The target was dUTP diphosphatase from Bacillaceae.

Target sequence: MKWDSLYKLQKELDDDILMRNSLTREEVFDDKLLALIVEVGELANETRCFKYWSQKGPSEQSVILEEFVDGDSFLLSIGIDYGYNYNGQLRENSESSLTELFHMLYGKINRFKQNPTNMHYQKLMSTYLDVGLKLNFTEDDILHAYLDKNKVNHERQQSGYLVL

Starting minibinder sequence: MLYSFIYAYDANERYRRLIDRGDFDGARRAIAELRRLARGGRYADLARALYDIVADDYARKRR

Here is the predicted structure of the unmutated complex.
């Protein structure tokens, strides 16, 4: 995965959002962490892994991947804010269930919130990518979906101007 | 050029279509457009990131 390139793309989007809304990085730090928490919940909802009371299966893989990329975007953005770059090694599929991985993920978000070190960022990123691997997303799947979403997010920042 | 980021994303999408159908000459022209956009302007850094991604993909697929 070309993480350096993804961080550069995310920085361009973040800078555009901050400029257009007259905000600083510091002003939105806590909101961004809450947004990540919400996106993890939205991802879990599309997997439906925790809905033991329902016969309904998970959403289509493309829908789940779209939500996965939204969370990945917030994690890239958080890394930019602290000057952290994910540099983890190749991951193997976890023995933990998807539900267990989501519990671990929320734990790692809280740990990072309480103590925002590079080590805690790396562990948070690794756990998020373990969810992606459990969902059978390849690095190319994630990259392609990120590029599509990044374009849409840039267009959204411009869409009101274009529609006029 | 009000929407120069659009030109970079358009070149990336052309690259993807062309490489998927085995049109290596067309794919190289799309890469060259991204390189050109990366030289300067408001969205040069965005174009550079896209160029790095597609240049690496092209190199892997040529092997």

All structures and binding effects described here were computed rather than measured, so however plausible, they remain predictions.

The first candidate changed binder Tyr9 to Phe in helix 1 and Leu46 to Ile in helix 3, and was superior to the starting design by the score. Losing its hydroxyl, residue 9 gave up a hydrogen bond to target Asn150 and contact with His154, but still lay against Asn150 and Lys151. Ile46 kept leucine's contact with target His154 and added Leu9 and Glu12, while binder Leu50 reached target Leu147. Broader packing may have outweighed the lost bond, though the two effects were not separated here. This design became the baseline.

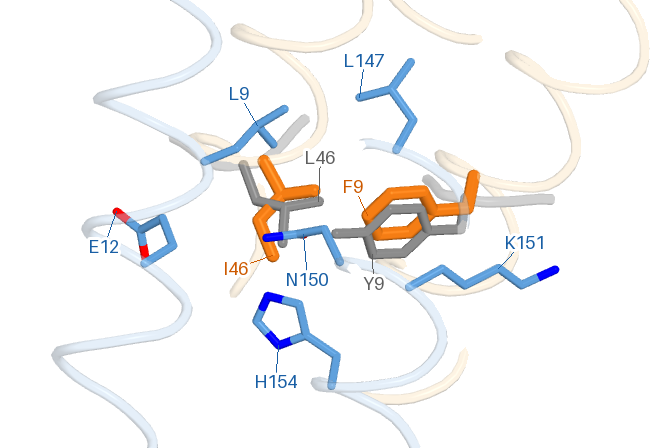
Tyr9 to Phe and Leu46 to Ile, with old side chains gray, new ones orange, and target Leu9, Glu12, Leu147, Asn150, Lys151 and His154 blue. Throughout, dashed lines are the polar contacts of just the one model drawn; the discussion ignores those that don't recur across predictions.

Changing binder Phe5 to Gln, Ile46 to Asp and Arg60 to Asp gave a candidate far inferior to the baseline by the score. It could not be placed reliably on the target. Phe5, in helix 1, had covered target His154, Glu155 and Gln158, and Ile46 had met target Leu9, Glu12 and His154, whereas Arg60 had no consistent partner. Making two packing residues polar was the likeliest cause.

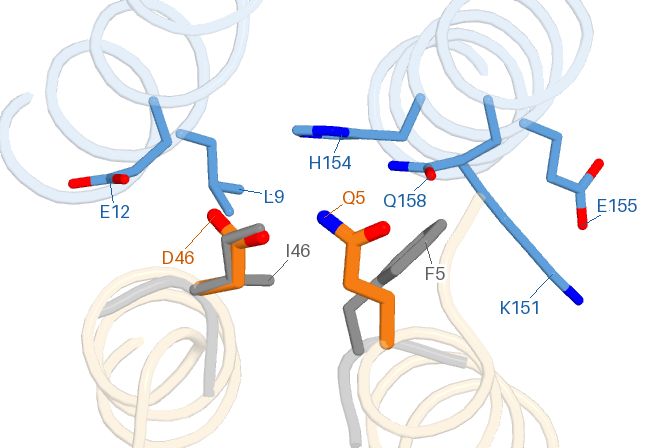
Phe5 to Gln and Ile46 to Asp, overlaid on the earlier pose beside target Leu9, Glu12, His154, Glu155 and Gln158.

A single replacement in binder helix 3, Asp45 to Ser, proved superior by the score. Aspartate had pressed a negative charge against the likewise negative target Glu12. Serine kept that contact and formed a hydrogen bond, apparently turning a repulsion into an attraction. Ser45 joined the baseline.

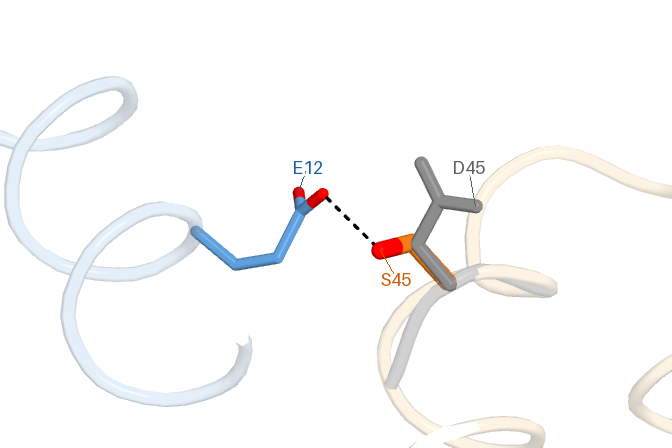
Asp45 to Ser beside target Glu12.

With binder Phe9 to Gln and Asn12 to Met, both in helix 1, the design was far inferior by the score. Phe9 had rested on target Asn150 and Lys151, while Asn12 had only grazed target Leu147. No dependable binding arrangement emerged. Loss of the aromatic ring was the stronger suspect, though methionine could have contributed.

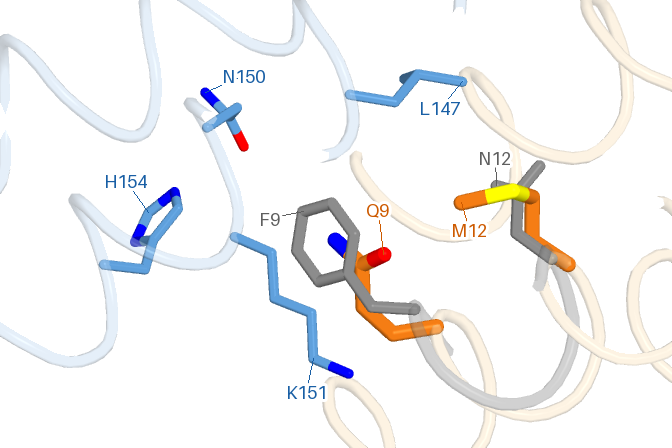
Phe9 to Gln and Asn12 to Met near target Leu147, Asn150, Lys151 and His154.

The next candidate combined binder Phe9 to Leu, Asp10 to Met and Ser45 to Thr, and by the score it was greatly inferior. Its position on the target was uncertain. The replacements removed the ring against target Asn150 and Lys151, took away the charge that formed a salt bridge with Lys151, and enlarged the residue bonded to target Glu12. Any of these might have mattered.

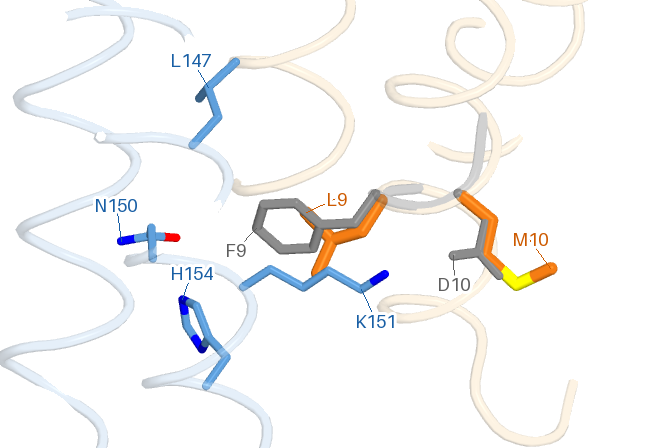
Phe9 to Leu and Asp10 to Met, superimposed on the earlier pose near target Leu147, Asn150, Lys151 and His154.

Binder Ile53 to Val, in helix 3, came out far inferior by the score. Isoleucine had spanned target Ser5 and Leu143, but valine, one carbon smaller, reached only Leu143. Both are branched and hydrophobic, so the result suggested that reach mattered here. The baseline kept Ile53.

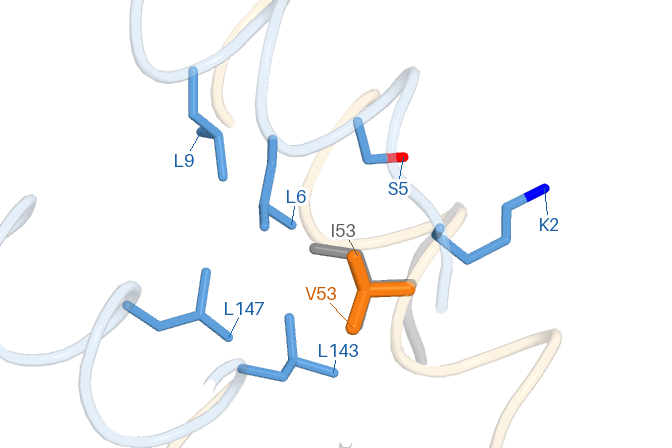
Ile53 to Val among target Lys2, Ser5, Leu6, Leu9, Leu143 and Leu147.

Changing binder Phe5 to Pro made the design superior by the score. Proline retained target His154 and Gln158 but let go of Glu155. Elsewhere, binder Ile6 and Glu13 settled against target Lys151, while binder Tyr43 lost a hydrogen bond to target Gln158 and binder Ile46 lost touch with target His154. Proline often suits the first turn of a helix, and may have steadied helix 1 or adjusted its seating. Pro5 was carried forward.

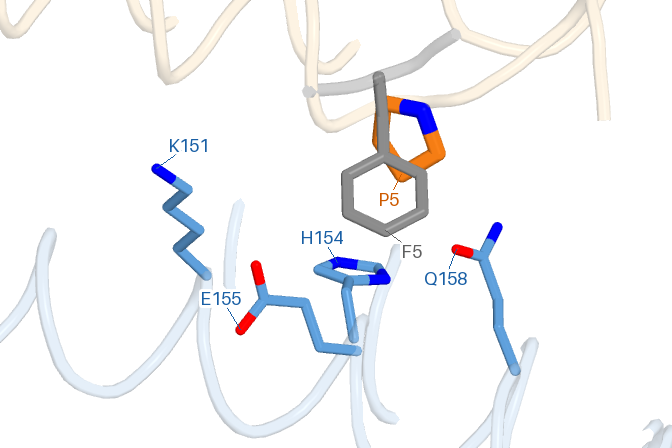
Phe5 to Pro beside target Lys151, His154, Glu155 and Gln158.

Binder Val54 to Ala was about level with the baseline by the score. Neither side chain at this helix 3 position made lasting contact with the target, which probably explained the indifference. Val54 stayed.

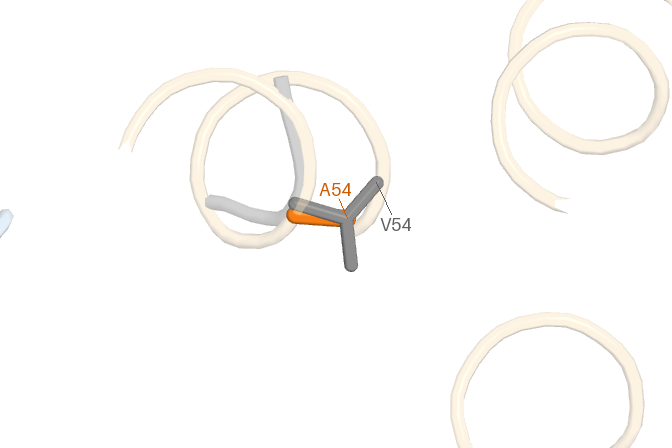
Val54 to Ala, with no target residue near enough to be drawn.

A charge reversal in binder helix 1, Glu13 to Arg, was inferior by the score. Glutamate had lain against target Lys151 and formed a salt bridge with it, despite sitting near the negative target Asp148. Arginine paired with Asp148 instead and lost both interactions with Lys151. The lysine seemed the more valuable partner, and Glu13 was retained.

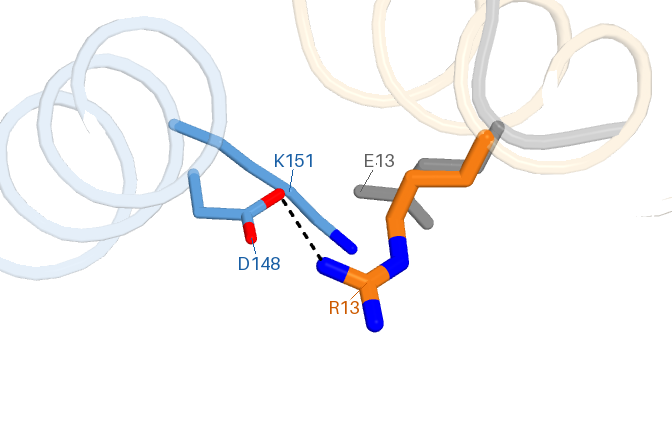
Glu13 to Arg with target Asp148 and Lys151.

Binder Leu50 to Arg produced a candidate far inferior by the score. From helix 3, leucine had nestled against target Leu9 and Leu147, whereas the arginine variant had no trustworthy placement. Burying a charge against two leucines was probably too costly.

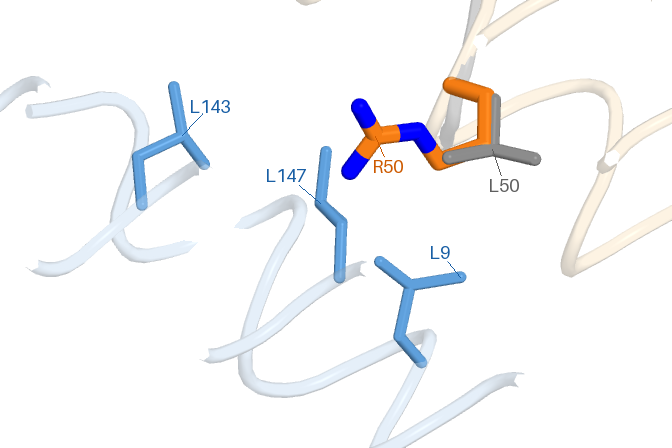
Leu50 to Arg, overlaid on the earlier pose near target Leu9, Leu143 and Leu147.

After binder Pro5 to Glu, the design was greatly inferior by the score. Glutamate still touched target His154 and exchanged packing against Gln158 for a hydrogen bond, while binder Arg60 gained a salt bridge with target Asp140. These contacts did not explain the drop. Proline's rigidity or nonpolar surface may have been missed, and it remained in the baseline.

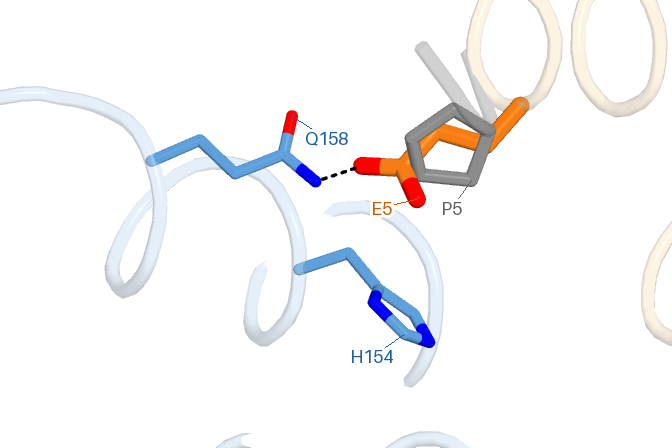
Pro5 to Glu beside target His154 and Gln158.

Binder Phe9 to Asn, tried alone, was far inferior by the score. In this baseline the ring lay across target Asn150, Lys151 and His154, and with asparagine the complex could not be modelled with confidence. A short polar side chain apparently could not substitute for that broad surface, consistent with the earlier candidate containing Gln9.

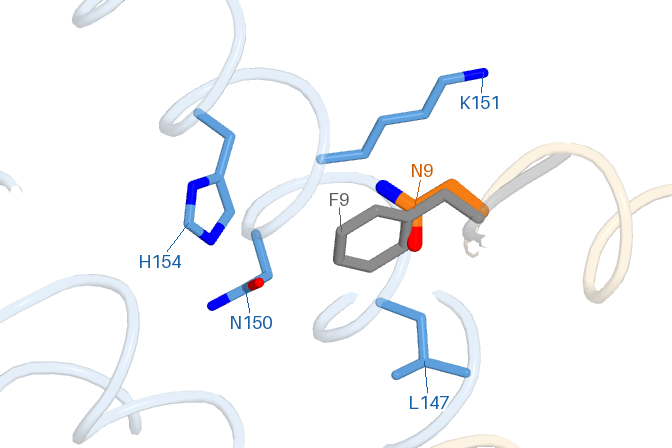
Phe9 to Asn, set on the earlier pose beside target Leu147, Asn150, Lys151 and His154.

Together, binder Glu13 to Arg, Ser45 to Met and Ile46 to Pro were far inferior by the score. No reliable fit was found. The old residues had supplied a salt bridge to target Lys151, a hydrogen bond to target Glu12, and packing against target Leu9 and Glu12. Arg13 alone had cost less, suggesting further harm from the helix 3 replacements.

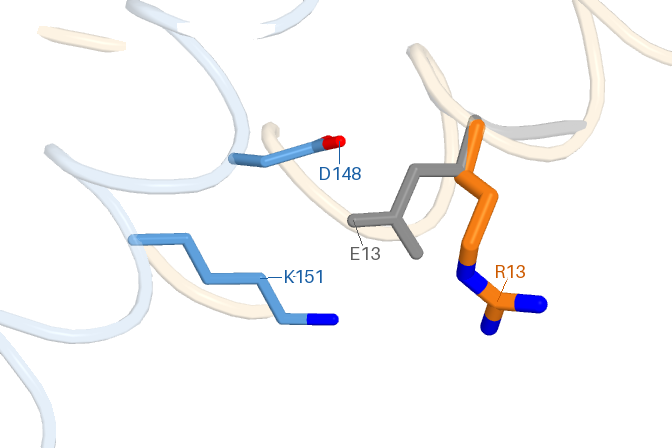
Glu13 to Arg, superimposed on the earlier pose with target Asp148 and Lys151.

Changing binder Phe9 to Tyr left the design inferior by the score. Tyrosine kept the contacts with target Asn150, Lys151 and His154 and added a hydrogen bond to Asn150, and binder Tyr43 regained its bond to target Gln158. The contacts alone therefore offered no explanation. Stripping water from the hydroxyl may have cost more than its bond repaid. Phe9 stayed.

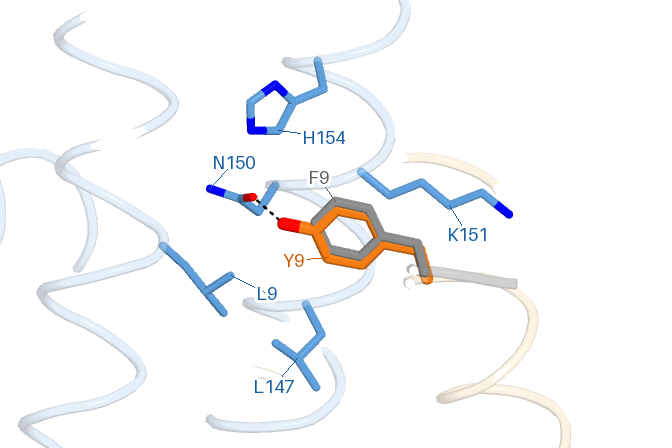
Phe9 to Tyr among target Leu9, Leu147, Asn150, Lys151 and His154.

The candidate with binder Arg16 to Pro and Ser45 to His was, by the score, far inferior. Its binding geometry was unresolved. Arg16 had leaned on target His144 and formed a salt bridge with Asp148, while Ser45 had bonded to target Glu12. Unlike Pro5, a proline this deep into helix 1 would be expected to disrupt backbone hydrogen bonds, although the bulky histidine might also have been responsible.

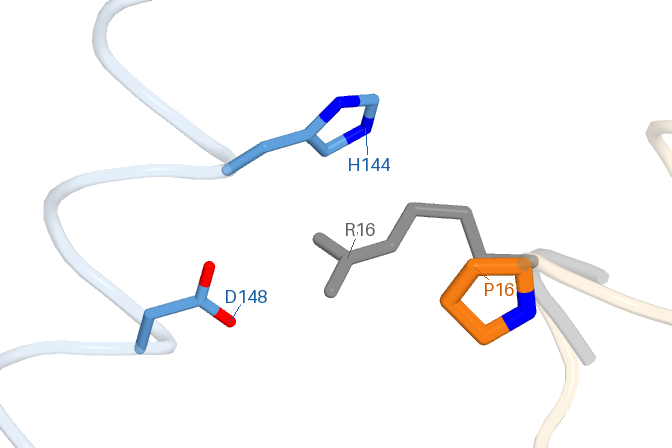
Arg16 to Pro, overlaid on the earlier pose beside target His144 and Asp148.

Combining binder Met1 to Gln, Asn12 to Glu and Arg63 to Gln yielded a candidate superior by the score. The two terminal residues had no persistent target contact before or after. Binder Glu12 rested against target Leu147, which the shorter asparagine had only brushed, and binder Tyr43 recovered its hydrogen bond to target Gln158. The longer side chain at position 12 was a plausible contributor, but was never tested alone. All three replacements entered the baseline.

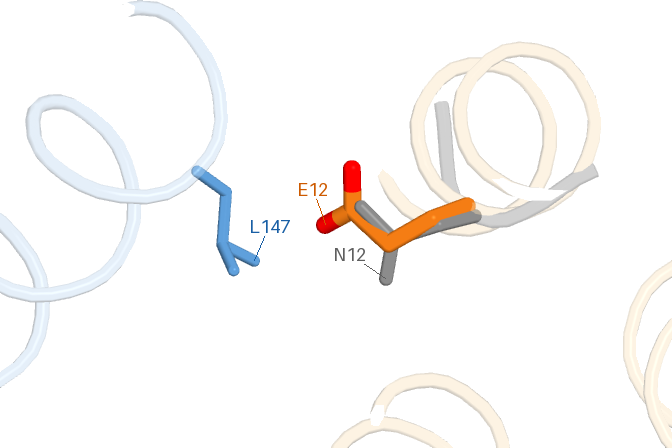
Asn12 to Glu beside target Leu147.

Binder Phe9 to Trp, Ser45 to Trp and Ile53 to Thr together proved far inferior by the score. The candidate found no convincing position on the target. The tryptophans may have crowded the sites at target Asn150, Lys151 and His154 and at target Glu12. Threonine also shortened the residue spanning target Ser5 and Leu143, where valine had already been costly, so tryptophan itself could not be judged.

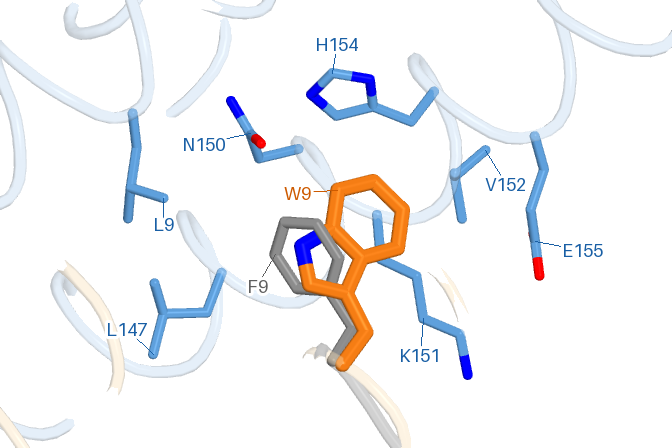
Phe9 to Trp, set on the earlier pose near target Leu147, Asn150, Lys151, His154 and Glu155.

The best design overall thus carried binder Met1 to Gln, Phe5 to Pro, Tyr9 to Phe, Asn12 to Glu, Asp45 to Ser, Leu46 to Ile and Arg63 to Gln. It was far superior to the start by the score, and its interface was predicted with confidence.

Final sequence: QLYSPIYAFDAEERYRRLIDRGDFDGARRAIAELRRLARGGRYASIARALYDIVADDYARKRQ

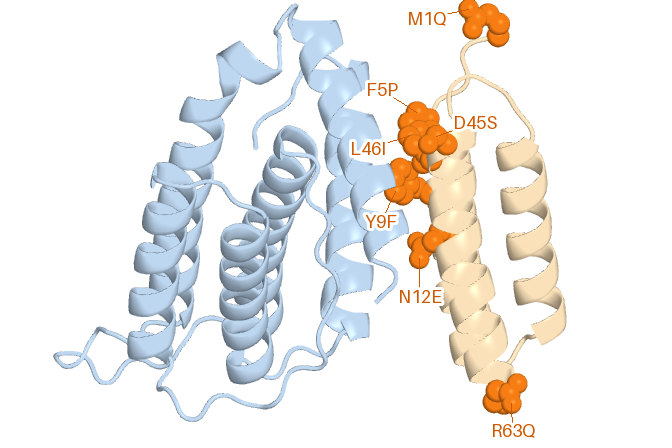
The whole final complex, with the target pale blue, the binder pale orange and side chains that differ from the start as orange spheres.

Against this target, the predictions favored a hydrophobic face on binder helix 3, with Ile46, Ala49, Leu50 and Ile53 covering the patch around target Ser5, Leu9, Leu143 and Leu147. Position 53 called for isoleucine's full reach, and position 50 for leucine rather than a charged residue. Position 45 did best with serine, a small, neutral hydrogen-bond partner for target Glu12.

On binder helix 1, they favored Pro5 against target His154 and Gln158, and an unsubstituted phenyl ring at position 9 across target Asn150, Lys151 and His154. The preferred design also paired binder Asp10 and Glu13 with target Lys151 and binder Arg16 with target Asp148, and laid binder Glu12 against target Leu147, though of these four positions only 13 was tested alone.

The predictions disfavored an acid at binder position 5 or 45, arginine at 13 or 50, a shorter side chain at 53, and a small polar residue or added hydroxyl at 9. Prolines at 16 and 46 were suspect but appeared only in combinations. An extra hydrogen bond or salt bridge did not by itself ensure better predicted binding.